Mutating a nanobody against the autoproteolytic subunit of DNA polymerase V

The binder covers a short strand and the acidic loop leading into it, together with neighboring hydrophobic side chains, on the autoproteolytic subunit of bacterial translesion error-prone DNA polymerase V.

Target sequence: MRVTYLGVSESAAFIAANSVRIPLYVDSVSAGFPSPAQDFVEKSLDLNEFCVAHPNATFYVRAQGDSMIEAGIHSGDVLVVDRSLTARHGDIVIACIHGEMTVKTLELKPNVLLRPKNKAYKAIHITEESELEIFGVVTGVVRKYERG

Starting nanobody (VHH) sequence: EVQLVESGGGLVQPGGSLRLSCAASGFSFSSSLNIHWVRRAPGKGEELVARISGFAGFTYYADSVKGRFTISADISKNTAYLQMNSLRVEDTAVYYCARPRNPYSLSRSVERLDHWGQGTLVTVSS

Predicted structure:
């Protein structure tokens, strides 16, 4: 899956300095099925606050292609990428390999590889001779549906 | 502020050994270990000699030093080492320890290196 750099969250957060809090409705509490005596807990949500834990270390990319569709990432999605996180086994990462920017699952055990989340694609095995760079960990996906 | 300080250079005869140290501050090896040794011989460009990467567990060595040099790190001392054995006259250079801006890079390009130490001179001469 290819990605296009859209910008840094720091710039976007600065431009939208005012918090935009919108009601988040919940149907249940942590105890399970809502009871007649329980009110739904309503709180407000700002998507920037929700999606961006580290504004100075977060950027956005646009996904292109279908190699991650089994992870719920589709072509045209905006990915939230946090470069302050230590990449761990199983993380979805933005990486450059063989000169190409890509989105894949990072596996570190038993071997190092970049695994697509689509069975039609093969994993990229990483060796000590590989030219791999990891630019950040994908922490969120935003998909906007167009009308009409 | 990221700082890297090299030590351990000196004069050694061919066939001898030296151990270079790279003491790091401003970041912790426990969270982001990626240290390169680069050398600059007189009248020559920069050569990546070795790299140790914590996130992938890989080491890299240039063909010119494979089997003779060993890179390692002591996480508790925040210090990387380059053990240089069977030294040759052509190993004479200023040796730099360096860190890429992206600590999760396996790139072998010296242009990716952002933080450099002051260098330590290694002279191999009879």
């Amino acid at each position: 899956m290819r990605v296009t750099y859209l910008g840094v969250s720091e710039s976007a957060a600065f431009i939208a300095a005012n918090s935009v809090r919108i009601p988040l409705y919940v149907d249940s509490v942590s105890a399970g099925f809502p009871s007649p005596a329980q009110d739904f807990v309503e709180k407000s949500l700002d998507l920037n606050e929700f999606c961006v834990a580290h504004p100075n270390a977060t950027f956005y990319v646009r996904a292109q292609g279908d190699s991650m569709i089994e992870a719920g990432i589709h072509s045209g999605d905006v990915l939230v990428v946090d470069r302050s996180l230590t990449a761990r086994h199983g993380d979805i990462v933005i990486a450059c390999i063989h000169g190409e920017m890509t989105v894949k699952t990072l596996e570190l055990k038993p071997n190092v590889l970049l695994r697509p989340k689509n069975k039609a694609y093969k994993a990229i095995h990483i060796t000590e001779e590989s030219e791999l760079e990891i630019f950040g960990v994908v922490t969120g996906v935003v998909r906007k549906y167009e009308r009409g | 502020e990221v700082q890297l300080v090299e030590s351990g250079g000196g004069l050694v005869q061919p066939g001898g050994s030296l151990r270079l140290s790279c003491a790091a501050s401003g970041f912790s090896f426990s969270s982001s270990l990626n240290i390169h040794w680069v050398r600059r011989a007189p009248g020559k460009g920069e050569e990546l000699v070795a790299r140790i990467s914590g996130f992938a567990g890989f080491t890299y060595y240039a063909d010119s030093v494979k089997g003779r040099f060993t890179i390692s790190a002591d996480i508790s001392k925040n210090t990387a080492y380059l053990q240089m054995n069977s030294l040759r006259v052509e190993d004479t250079a200023v040796y730099y320890c360096a860190r890429p801006r992206n600590p999760y890079s396996l790139s072998r390009s010296v242009e990716r290196l952002d933080h450099w130490g002051q260098g330590t001179l290694v002279t191999v001469s009879s």

Residues are numbered sequentially along each chain, without an antibody scheme. All complexes here are modeled, and all binding outcomes are predicted rather than measured.

At the start, the binder's CDR3 runs along the strand, with Tyr104 and Leu106 making backbone hydrogen bonds to target Ile134 and Leu132. Binder Lys66, Arg108 and Arg112 form salt bridges with target glutamates, while Phe55 and Phe58 of CDR2 supply nonpolar contact. Each mutant is made from the template, the best design so far, and compared with it.

Mutant 1. Introducing Thr59 to Asp in CDR2 is predicted to lower binding. The threonine only grazes target Glu128, and the mutant cannot be placed reliably on the target. A carboxylate beside the acidic loop may be unwelcome, but no modeled contact establishes the cause. Thr59 stays.

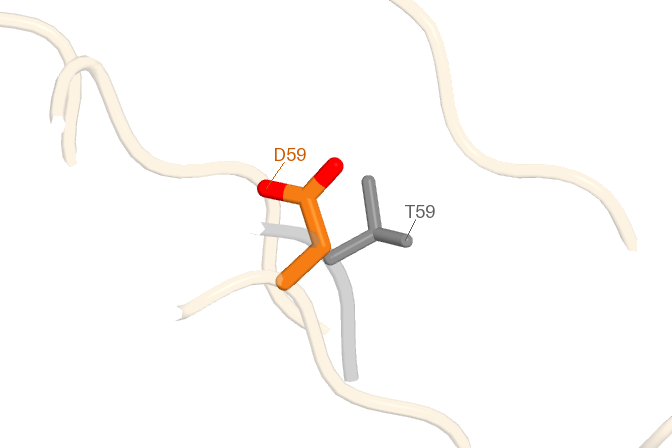
Thr59 to Asp is overlaid on the template's pose, with the old side chain gray and the new one orange; target residues, otherwise blue, are too distant to draw. These views use one predicted model apiece and draw its polar contacts as dashes; a bond that most other predictions lack is treated as absent in the text.

Mutant 2. Given Tyr104 to Trp in CDR3, the expected binding is diminished. Besides its backbone pairing, the tyrosine hydrogen-bonds to target Thr86 and rests against Thr86 and Ile134. The mutant has no dependable pose, possibly because the larger indole fits poorly at this end of the strand. The template is unchanged.

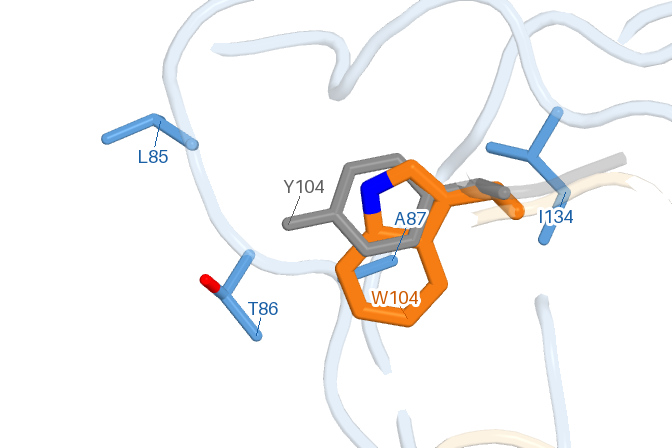
Tyr104 to Trp is shown with target Leu85, Thr86, Ala87 and Ile134.

Mutant 3. Following Ser105 to Thr in CDR3, predicted binding is enhanced. The serine lies against target Glu133 and hydrogen-bonds to it, whereas threonine only brushes Leu132 and Glu133. Binder Asn102 takes over both interactions with Glu133. Meanwhile, binder Lys66 loses its salt bridge to target Glu129, Arg108 its bond to that residue's backbone, and Ser107 its packing against Glu133. These exchanges do not clearly explain the gain, but beta-branched threonine may steady the extended backbone that pairs with the strand. This mutant becomes the template.

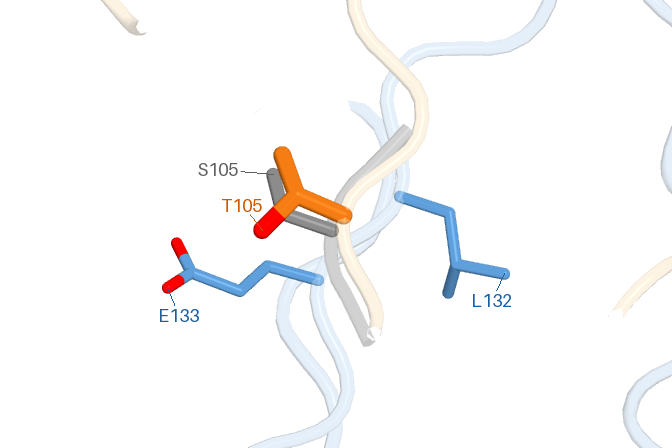
Ser105 to Thr is shown with target Leu132 and Glu133.

Mutant 4. There is reason to expect that Phe58 to Gly in CDR2 makes binding weaker. The ring covers target Val112, Ile126 and Thr127, while glycine keeps no lasting contact, and binder Arg108 also stops leaning on target Glu129. Uncovering this largely nonpolar patch is the likely cost, perhaps along with a more flexible loop. Phe58 stays.

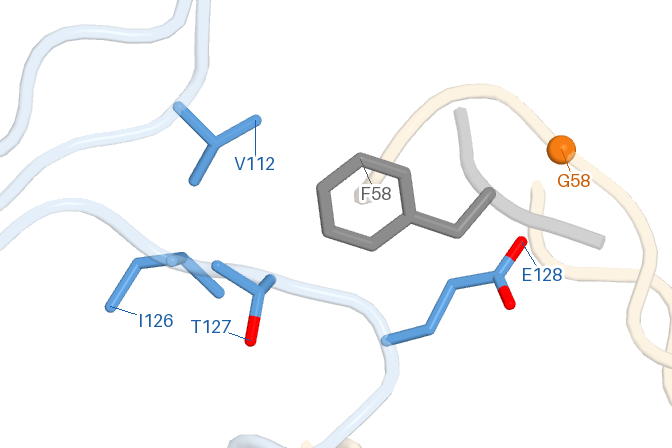
Phe58 to Gly is shown with target Val112, Ile126, Thr127 and Glu128.

Mutant 5. Applied to the template, Ser107 to Asn in CDR3 strongly disfavors predicted binding. The serine hydrogen-bonds to target Glu131, and the mutant yields no trustworthy complex. Asparagine can also donate hydrogen bonds, so its greater length and different geometry are the more plausible problem. The mutation is dropped.

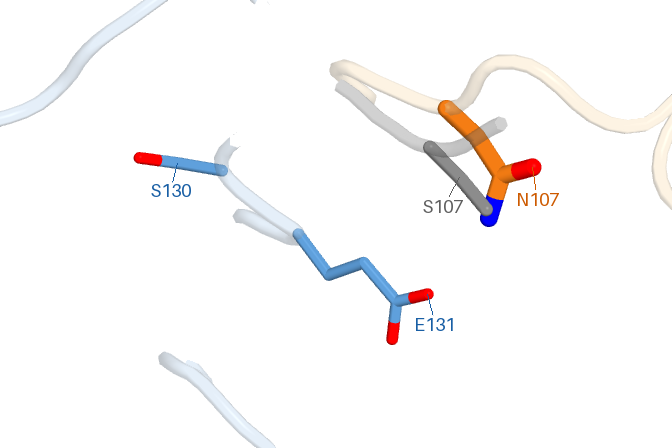
Ser107 to Asn is shown with target Ser130 and Glu131.

Mutant 6. Ser107 to Tyr has a computed effect that is highly unfavorable for binding. Again the small hydrogen-bond donor to target Glu131 is replaced, and again the binder's placement is uncertain. Tyrosine keeps a hydroxyl but probably holds it too far from the backbone to stand in for serine. Ser107 stays.

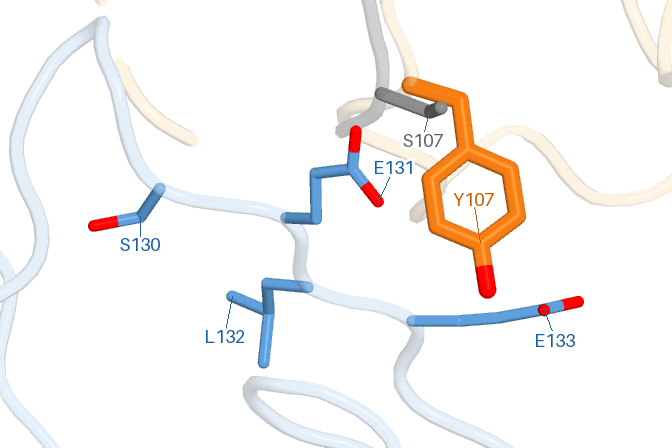
Ser107 to Tyr is shown with target Ser130, Glu131, Leu132 and Glu133.

Mutant 7. Introducing Phe58 to Leu is predicted to raise binding. Leucine keeps the ring's contacts with target Ile126 and Thr127 but gives up Val112. Binder Tyr60 now settles against target Glu128, while binder Arg108 loses its packing on Glu129. Taken with the glycine result, this suggests that the site needs a hydrophobic side chain and accommodates a medium aliphatic one better than a ring. Leu58 joins Thr105 in the template.

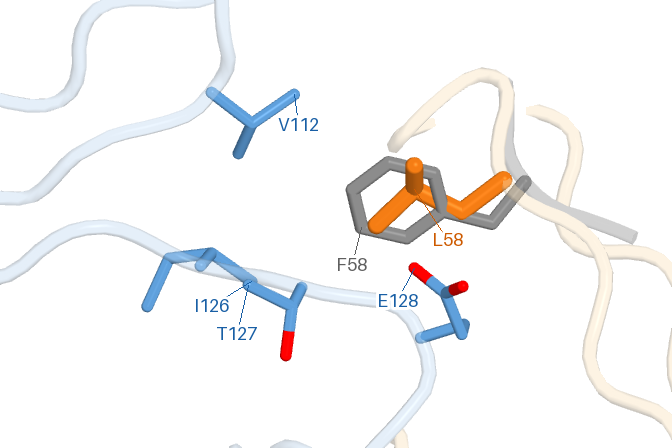
Phe58 to Leu is shown with target Val112, Ile126, Thr127 and Glu128.

Mutant 8. Given Thr59 to Glu, binding is expected to be about the same. Both side chains only skim target Glu128. Negative charge alone therefore seems insufficient to explain the aspartate result. The longer glutamate may turn its charge toward solvent, although the template also differs between the two mutants. Thr59 is retained.

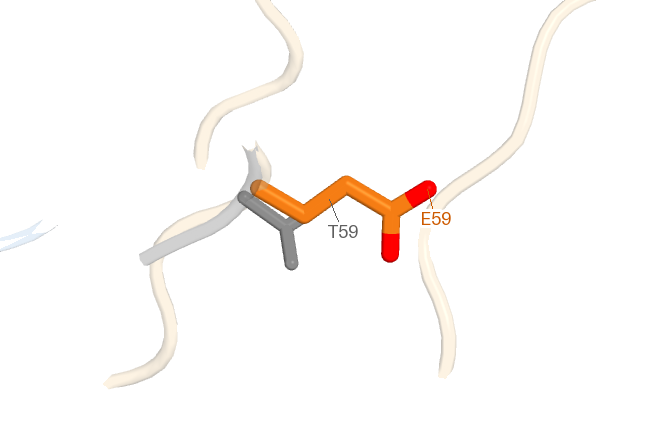
Thr59 to Glu is shown with no target residue near enough to draw.

Mutant 9. Following Leu106 to Gln in the binder's CDR3, predicted binding is sharply reduced. The leucine both pairs with the backbone of target Leu132 and nestles against that residue, whereas the mutant finds no reliable pose. Glutamine has the same backbone groups, so the loss probably comes from putting a polar amide against a hydrophobic surface. The leucine stays.

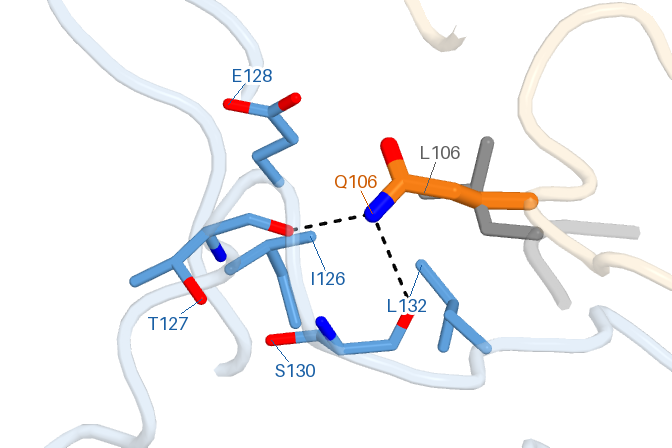
Binder Leu106 to Gln is shown with target Ile126, Thr127, Glu128, Ser130 and Leu132.

Mutant 10. There is reason to expect that Thr105 to Ala makes binding weaker. Alanine sits against target Glu133, which threonine hardly reaches, yet binder Leu58 loses target Ile126 and binder Tyr60 loses target Glu128. These losses in CDR2 fit the idea that threonine helps set how the whole binder sits on the strand. Thr105 stays.

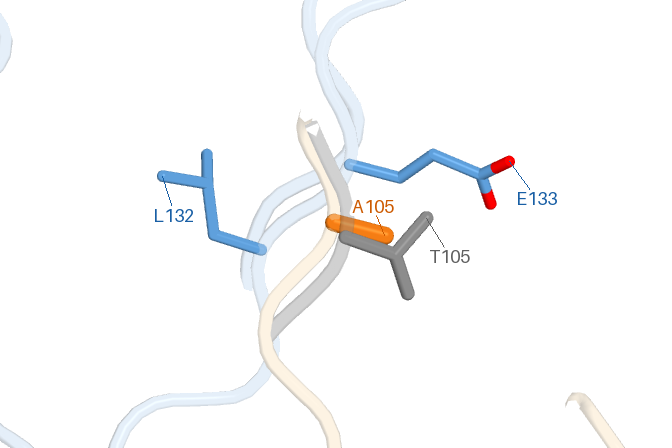
Thr105 to Ala is shown with target Leu132 and Glu133.

Mutant 11. Applied to the template, Ser109 to Asp in CDR3 is roughly neutral for predicted binding. The serine has only marginal contact with target Glu131, and aspartate has no persistent partner. Binder Tyr60 slips off target Glu128 at no evident cost. This position seems peripheral enough to tolerate an acid, but the mutation is not carried forward.

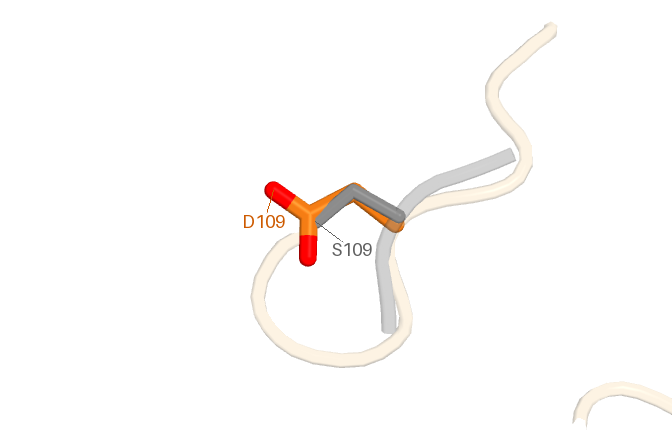
Ser109 to Asp is shown with no target residue near enough to draw.

Mutant 12. Ser107 to Tyr, now on the template carrying Leu58, has a computed effect that is unfavorable for binding. This time there is a pose to inspect, in which the ring lies across target Glu131 and Glu133 and the serine's hydrogen bond to Glu131 is gone. Binder Arg108 loses its backbone bond to Glu131, and binder Arg51 and Tyr60 both let go of target Glu128. The added bulk appears to displace its neighbors. Ser107 stays.

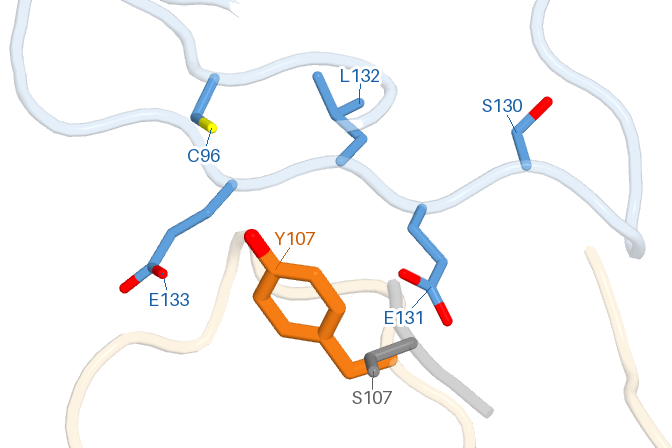
Ser107 to Tyr is shown with target Cys96 and Ser130 through Glu133.

Mutant 13. Introducing Arg108 to His in CDR3 is predicted to lower binding. Arginine forms salt bridges with target Glu129 and Glu131. Histidine keeps the backbone bond to Glu131, touches Glu129, and adds hydrogen bonds to Glu131 and the backbone of Glu128, while binder Arg51 and Tyr60 lose their hold on Glu128. A shorter, mostly neutral side chain apparently cannot replace a positive charge among these glutamates. Arg108 stays.

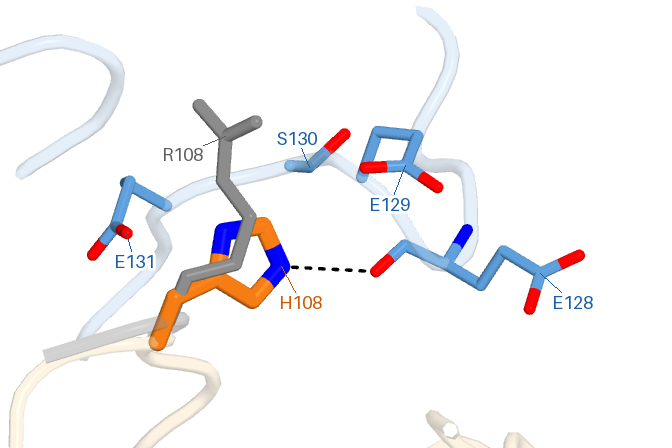
Arg108 to His is shown with target Glu128, Glu129, Ser130 and Glu131.

Mutant 14. Given Ala56 to Phe in CDR2, the expected binding is greatly improved. Alanine scarcely reaches target Val112, whereas the new ring packs against Val112, Leu132 and Ile134. Neighboring binder Phe55 leaves Leu132 and gains target Thr86, Ala87 and Leu106, while binder Leu58 loses target Ile126. The two adjacent rings probably bury much more hydrophobic surface than Phe55 does alone. Phe56 enters the template.

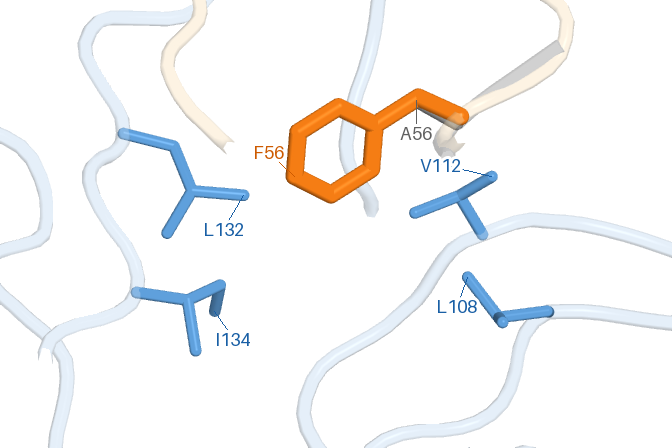
Ala56 to Phe is shown with target Leu108, Val112, Leu132 and Ile134.

Mutant 15. Following Thr105 to Ser, a return to the starting residue, modeled binding is reduced. Serine sits more closely against target Glu133 than threonine does. Binder Lys66 and Arg108 regain salt bridges to target Glu129 and Glu131, respectively, and Arg108 again bonds to the Glu129 backbone. However, binder Asn102 loses its hydrogen bond to Glu133, and Tyr60 loses Glu128. Extra salt bridges thus do not guarantee a better prediction, and the results for both serine and alanine point to a benefit from branching. Thr105 stays.

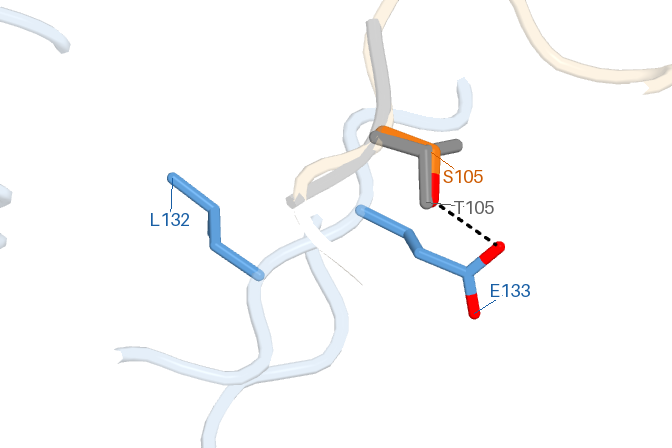
Thr105 to Ser is shown with target Leu132 and Glu133.

Mutant 16. There is reason to expect that Tyr104 to Ala makes binding neither appreciably stronger nor weaker. The contacts with target Thr86 disappear, but alanine keeps both the backbone bond and the packing with Ile134, and binder Leu58 gains contact with target Glu128. The backbone pairing seems to matter more than the ring, which fits tryptophan being too bulky. The template keeps Tyr104.

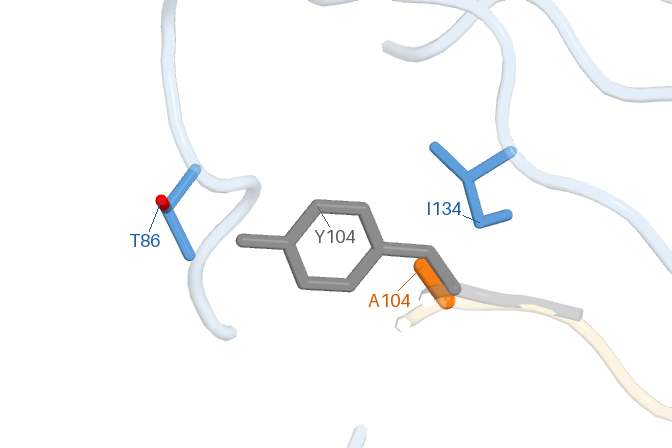
Tyr104 to Ala is shown with target Thr86 and Ile134.

The best design carries Ala56 to Phe, Phe58 to Leu and Ser105 to Thr. It is predicted to bind far better than the starting nanobody, and its interface is modeled with confidence.

Final sequence: EVQLVESGGGLVQPGGSLRLSCAASGFSFSSSLNIHWVRRAPGKGEELVARISGFFGLTYYADSVKGRFTISADISKNTAYLQMNSLRVEDTAVYYCARPRNPYTLSRSVERLDHWGQGTLVTVSS

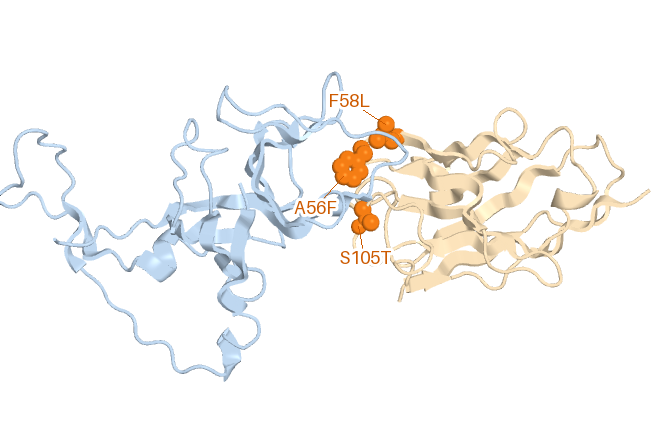
The final complex is shown with the target pale blue, the binder pale orange and the mutated side chains as orange spheres.

The predictions favor a binder whose CDR3 pairs with the target strand through the backbones of positions 104 and 106. Along this stretch they prefer a branched threonine at 105, a hydrophobic leucine at 106 against target Leu132, a small serine at 107 bonding to target Glu131, and a positive arginine at 108 facing the acidic loop. Position 104 accepts tyrosine or alanine. Binder Asn102 and Arg112 engage target Glu133, though no mutation tests their importance.

In CDR2, the predictions favor hydrophobic coverage, above all a phenylalanine at 56, beside Phe55, on target Val112, Leu132 and Ile134, with leucine at 58. Acids at peripheral binder positions 59 and 109 bring no predicted gain. The choices to avoid are glycine at 58, aspartate at 59, tryptophan at 104, serine or alanine at 105, polar glutamine at 106, larger side chains at 107 and histidine in place of the charge at 108.